Student: An arginine on a helix of the target, the bacterial ribonuclease VapC, meets both CDR1 and CDR3 of the starting nanobody.

The target is: MTVVVDTSAVLAVLLGEPDASRYADALSRNIGDLHMSAVSLVETRIVLESRKGPDAAADLETLIARVSIRVEAVTADQADRAWGAWRRFGKGCHPARLNLGDCFSYALVRALRGNLLYKGDDFSQTDVPALLG

The starting binder is: QVQLVESGGGVVQPGRSLRLSCAASGFTISTASMGWYRQAPGKQRELVARITPNGNYINYADSVKGRFTISRDNSKNTMYLQMNSLKPEDTAVYYCAARDLLSSGGFIDHWGQGTQVTVSS

Predicted starting complex, target first:
């Protein structure tokens, strides 16, 4: 089953949030089927470096390698899909208030016809298929 | 069981080179961040160099930049440290370390036993 991983789920693990084990378990159960937008990758790197310094970015690379996350390139089709996601659910357009990174996670999960692994309330107000319900 | 075994240490004159190896068993290094640390007598253990699983991020201590090169050969499950232009202040026990992610979401560090490097003046 194809799983797209949003920045929020990765940060829950790497920042040691109280529910980190829930997301780590979901990643471990889906090794080989995990995908992440390149936009989400750079967003995660920026947040980790800003919060914990340059060495924390190495922890992201360890996670990616350990659970075999495939980082997907951003194509023109992905940009069109992300724009469509913004029009439906974006900040200023909808209570979900998806930011740019969220829109690319949405676009990727729709393109791959998978489920999204995320933390928080933003995607729960969209029609995205959730891995963790 | 996980083991990291360092080799290649010894006594050398200043300005000479050594190459350290760290052979791993019980796990594959291909998914781990690998690093070299060193500890001189009476001092705290310090990072020398660290390399990510795919090699896209390498961090060196300022004191060794331009002189030391970390590398990995995942096919041989081995990490290396090429130490050029050695100085007396490089004298220390050098440790191999691997950092891996547990399925529970925490990180675990594995350490070797260390290899002595002595640069005699």
């Amino acid at each position: 089953m194809t799983v797209v991983v949003d920045t929020s789920a990765v940060l829950a693990v790497l920042l040691g949030e109280p529910d980190a084990s829930r997301y780590a378990d979901a990643l471990s159960r889906n090794i080989g089927d995990l995908h992440m937008s390149a936009v989400s990758l750079v967003e995660t790197r920026i947040v980790l470096e800003s919060r914990k310094g340059p060495d924390a970015a190495a922890d992201l690379e360890t996670l990616i390698a350990r659970v075999s996350i495939r980082v997907e390139a951003v194509t023109a089709d992905q940009a069109d899909r992300a724009w469509g996601a913004w029009r439906r659910f974006g900040k200023g357009c909808h209570p979900a208030r998806l930011n740019l990174g969220d829109c690319f996670s949405y676009a990727l999960v729709r393109a791959l016809r998978g489920n999204l692994l995320y933390k928080g309330d933003d995607f729960s107000q969209t029609d995205v298929p959730a891995l963790l319900g | 069981q996980v083991q990291l075994v360092e080799s290649g240490g010894g006594v050398v004159q200043p300005g000479r080179s050594l190459r350290l190896s760290c052979a791993a068993s019980g796990f594959t290094i291909s998914t781990a961040s690998m690093g070299w640390y060193r500890q001189a007598p009476g001092k705290q253990r310090e990072l020398v160099a660290r390399i990510t699983p795919n090699g896209n991020y390498i961090n060196y201590a300022d004191s060794v930049k331009g002189r030391f090169t970390i590398s990995r050969d995942n096919s041989k499950n081995t990490m290396y440290l090429q130490m050029n232009s050695l100085k007396p202040e490089d004298t220390a026990v050098y440790y191999c370390a691997a950092r891996d992610l547990l399925s529970s979401g925490g990180f675990i560090d594995h350490w070797g036993q260390g290899t002595q490097v002595t640069v005699s003046s």

What surrounds that arginine?

Tutor: It is R66, numbering each chain sequentially rather than by antibody convention. Its helix also carries acidic D55, D59 and E61, along with T62 and nonpolar L63. All structures and binding effects here come from prediction, not measurement.

Student: How would binding shift if the binder took on S104D/G105R?

Tutor: It would likely weaken, so the start remains the incumbent, our best design so far. Binder S104 and G105 in CDR3 only graze the target around A24, and the mutant cannot be placed reliably. Larger, charged side chains may fit poorly there.

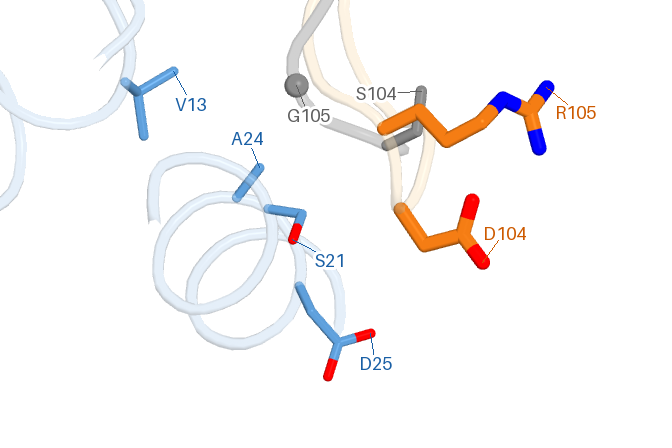
S104D/G105R near target V13, S21, A24 and D25, with old side chains gray, new ones orange and target residues blue. Only one of the repeated predictions is pictured each time, with dashes for its possible hydrogen bonds; some don't hold up in repeat predictions, and the text doesn't count them.

Student: Can the L101F mutant out-bind the incumbent?

Tutor: Yes, it is predicted to, and it becomes the incumbent. The CDR3 leucine rests against target L63 and R66. Phenylalanine keeps both and reaches V13, though a backbone hydrogen bond to R66 goes. The ring probably fills this nonpolar patch better.

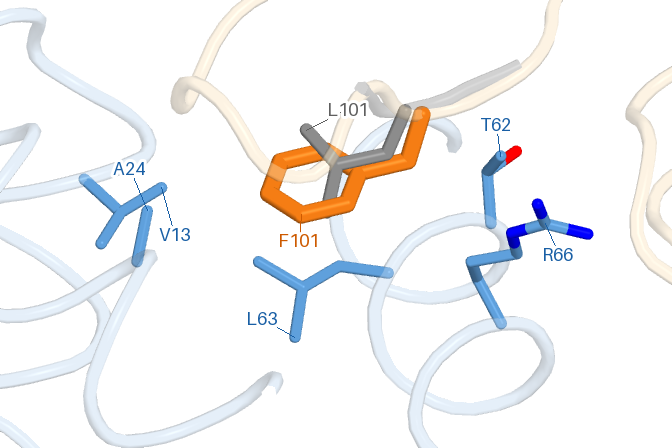
L101F among target V13, L63 and R66.

Student: Would N56G/R99K count as affinity-maturing?

Tutor: No, predicted affinity erodes sharply. Binder N56 in CDR2 hydrogen-bonds to target E61, and R99 in CDR3 forms a salt bridge with target D59. The mutant has no dependable pose. Glycine lacks the amide and lysine has less reach, but the effects cannot be separated.

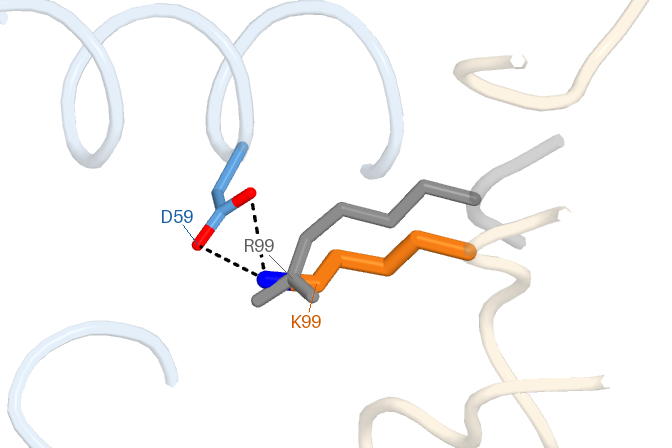
R99K beside target D59.

Student: What's the binding outcome of S103L?

Tutor: A predicted improvement, which is carried forward. The CDR3 serine skims target A24, D25 and S28. Leucine nestles against I31 and R66, and its backbone hydrogen-bonds to S28. Binder F101 also gains a backbone bond to target R66. Burying more nonpolar surface plausibly helps.

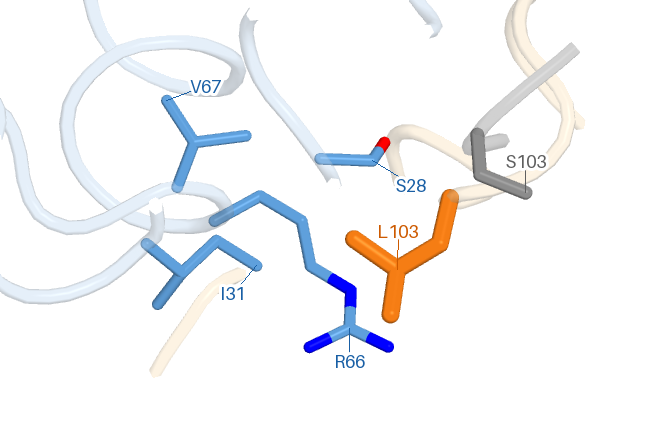
S103L near target S28, I31 and R66.

Student: How would binding shift with F107H?

Tutor: It would likely weaken greatly. Binder F107 in CDR3 lies against target L14, D59 and T62, while the mutant finds no convincing placement. A smaller, more polar ring probably covers that surface poorly.

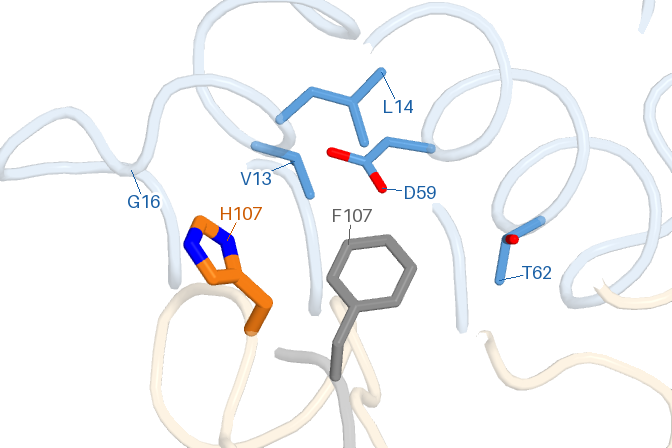
F107H near target L14, D59 and T62.

Student: Can T31K/T52H out-bind the incumbent?

Tutor: No, it is predicted to fall far short. Binder T31 in CDR1 sits against target A65 and R66, and T52 in CDR2 against target A58 and E61. The mutant's pose is uncertain. Lysine may repel the arginine, histidine may crowd the helix, or both.

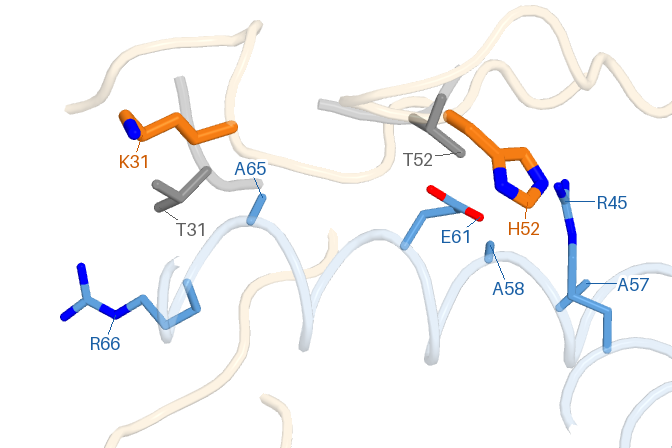
T31K/T52H along target A58, E61, A65 and R66.

Student: Would N59D mature affinity?

Tutor: No, computed affinity stays about flat, so the incumbent stands. Binder N59 in CDR2 merely brushes target D55, and aspartate makes no lasting contact, so there seems little to lose.

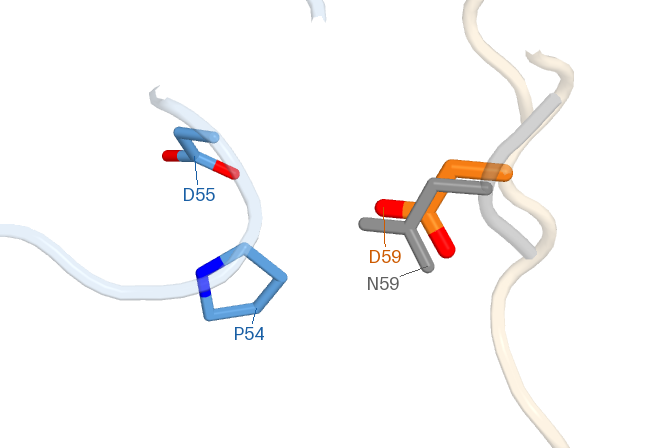
N59D near target P54 and D55.

Student: What does A32Y do to binding?

Tutor: It brings a large predicted reduction. Binder A32 in CDR1 has no steady contact, whereas tyrosine leans on target R66 and hydrogen-bonds to it. But binder T31 trades its packing against that arginine for a hydrogen bond, F101 loses its backbone bond to it, and L103 leaves target I31. The new contact apparently costs its neighbors more than it earns.

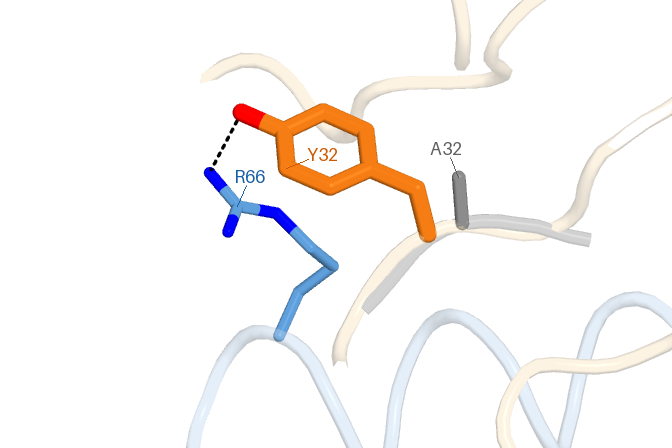
A32Y beside target R66.

Student: How would binding shift with N59M/L103D?

Tutor: It would probably weaken a great deal. Methionine settles against target P54 and D55, where asparagine hardly made contact. Aspartate keeps the backbone bond to target S28 but exchanges packing against I31 and R66 for a salt bridge to R66. That bridge may not repay the lost nonpolar contact, though neither mutation appears alone.

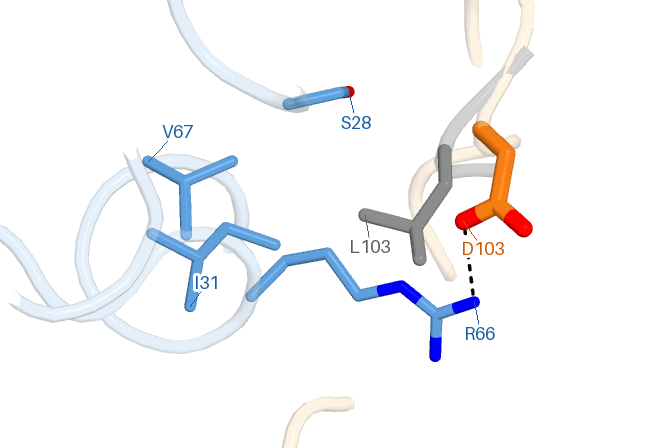
L103D near target S28, I31 and R66.

Student: Can Y57A out-bind the incumbent?

Tutor: No, they roughly tie in the predictions, and tyrosine stays. Binder Y57 in CDR2 only grazes target P54, and alanine holds no contact, suggesting the ring contributes little in this design.

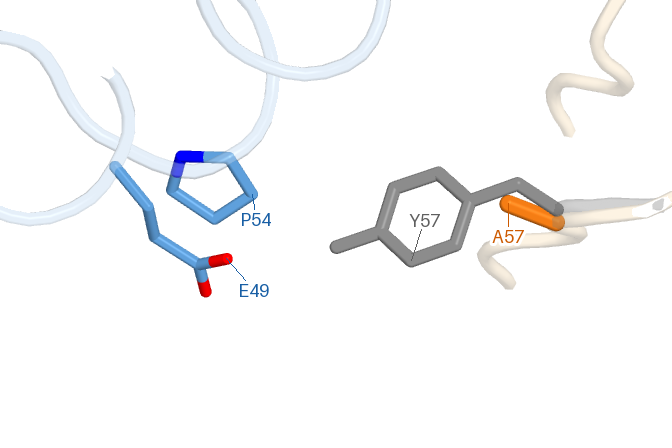
Y57A near target E49 and P54.

Student: Would T31D be an affinity-maturing mutation?

Tutor: No, it erodes modelled affinity. Aspartate lies against target A65 and R66 just as threonine does, with no salt bridge appearing. The contacts do not explain the loss.

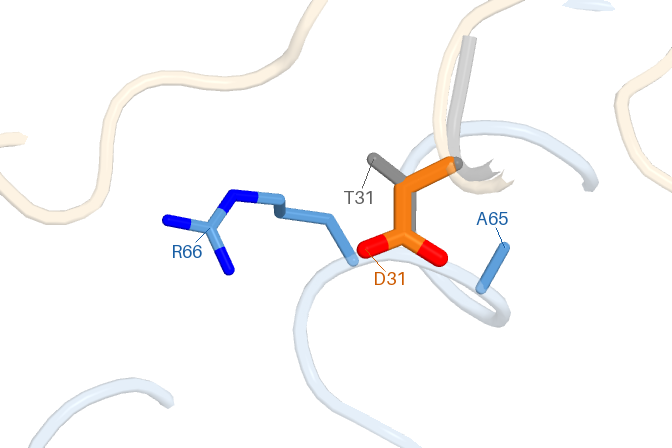
T31D beside target A65 and R66.

Student: What's the binding outcome of T52K?

Tutor: A steep predicted reduction. Threonine fits against target A58 and E61, but the lysine mutant has no trustworthy pose, despite the opposite charge nearby. Tight space would explain this and is consistent with the earlier mutant containing T52H.

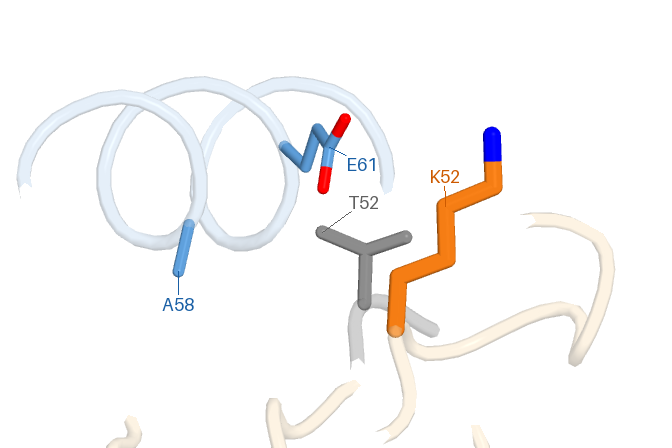
T52K beside target A58 and E61.

Student: How would binding shift if the binder took on R50H/D100S?

Tutor: It would probably strengthen, and both mutations are carried forward. In the incumbent, CDR2's R50 forms salt bridges with target D55 and D59; histidine just brushes A58. CDR3's D100, bridged to target R66 at the start, now only skims it and T62, and serine skims T62 alone. Binder F101 also loses its backbone bond to that arginine. These losses leave the gain unexplained, and neither mutation can take sole credit.

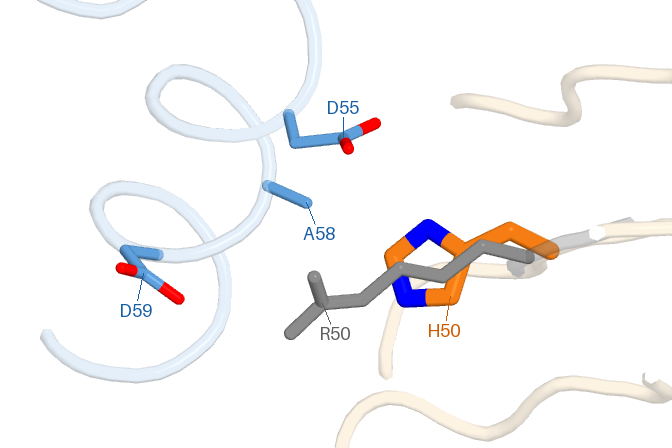
R50H near target D55, A58 and D59.

Student: Can S33T/H50R out-bind that incumbent?

Tutor: Yes, it is expected to, and it takes over. Binder position 33 in CDR1 hydrogen-bonds to target T62 either way. Where histidine scarcely touched, the restored arginine forms a salt bridge with target D55, packs against D55 and A58, and hydrogen-bonds to the P54 backbone. Binder Y57 now hydrogen-bonds to target E49 and rests on A57 and A58. This fuller CDR2 contact may explain the gain, though each mutation's share is unknown.

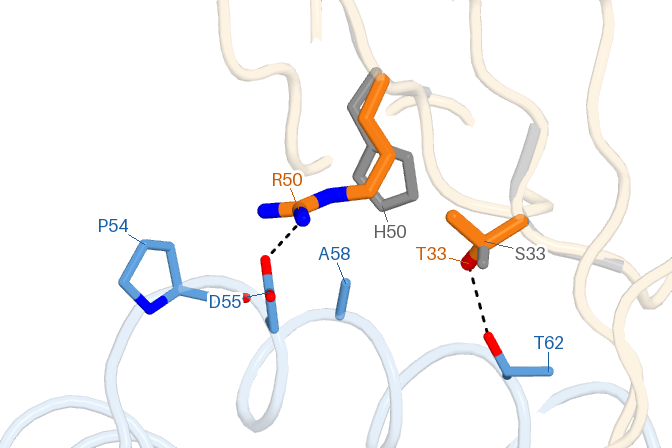
S33T/H50R near target P54, D55, A58 and T62.

Student: Would T52S/S104T mature affinity?

Tutor: No, predicted affinity erodes. Serine keeps threonine's contacts with target A58 and E61 and adds a hydrogen bond to E61, which binder N54 now engages too. Binder position 104 grazes target A24 either way. However, binder R50 loses its packing and Y57 its bond to target E49, which may outweigh the additions.

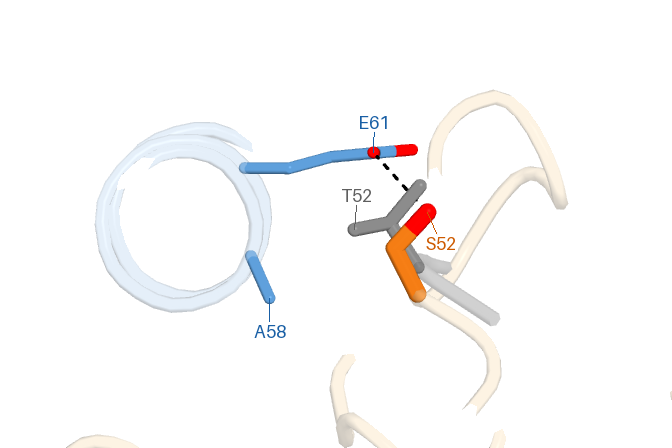
T52S beside target A58 and E61.

Student: Which design comes out best overall?

Tutor: The one carrying S33T/D100S/L101F/S103L, predicted to bind far better than the start.

Its sequence is: QVQLVESGGGVVQPGRSLRLSCAASGFTISTATMGWYRQAPGKQRELVARITPNGNYINYADSVKGRFTISRDNSKNTMYLQMNSLKPEDTAVYYCAARSFLLSGGFIDHWGQGTQVTVSS

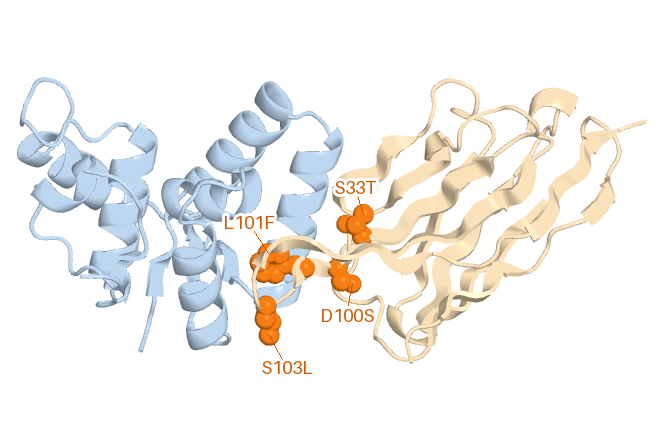
The final complex, with the target pale blue, the binder pale orange and side chains that differ from the start as orange spheres.

Student: So what does this target want from a binder?

Tutor: The predictions favor large nonpolar side chains in CDR3: F101 against target V13, L63, R66 and V67, L103 against target S28, I31 and R66, and F107 against target L14, D59 and T62. Target R66 seems better served by packing than by acidic partners.

They also favor a polar network along the helix, pairing binder R50 with target D55, R99 with D59, N56 with E61 and T33 with T62, although no single mutation establishes any one pair's worth. Binder T31, A32 and T52 appear best kept compact and uncharged.

They disfavor bulk at binder 32 or 52, aspartate at 31, histidine at 107 and, less certainly because the mutations come in pairs, charges at 103 to 105. An added hydrogen bond or salt bridge is not expected to help when it displaces good packing.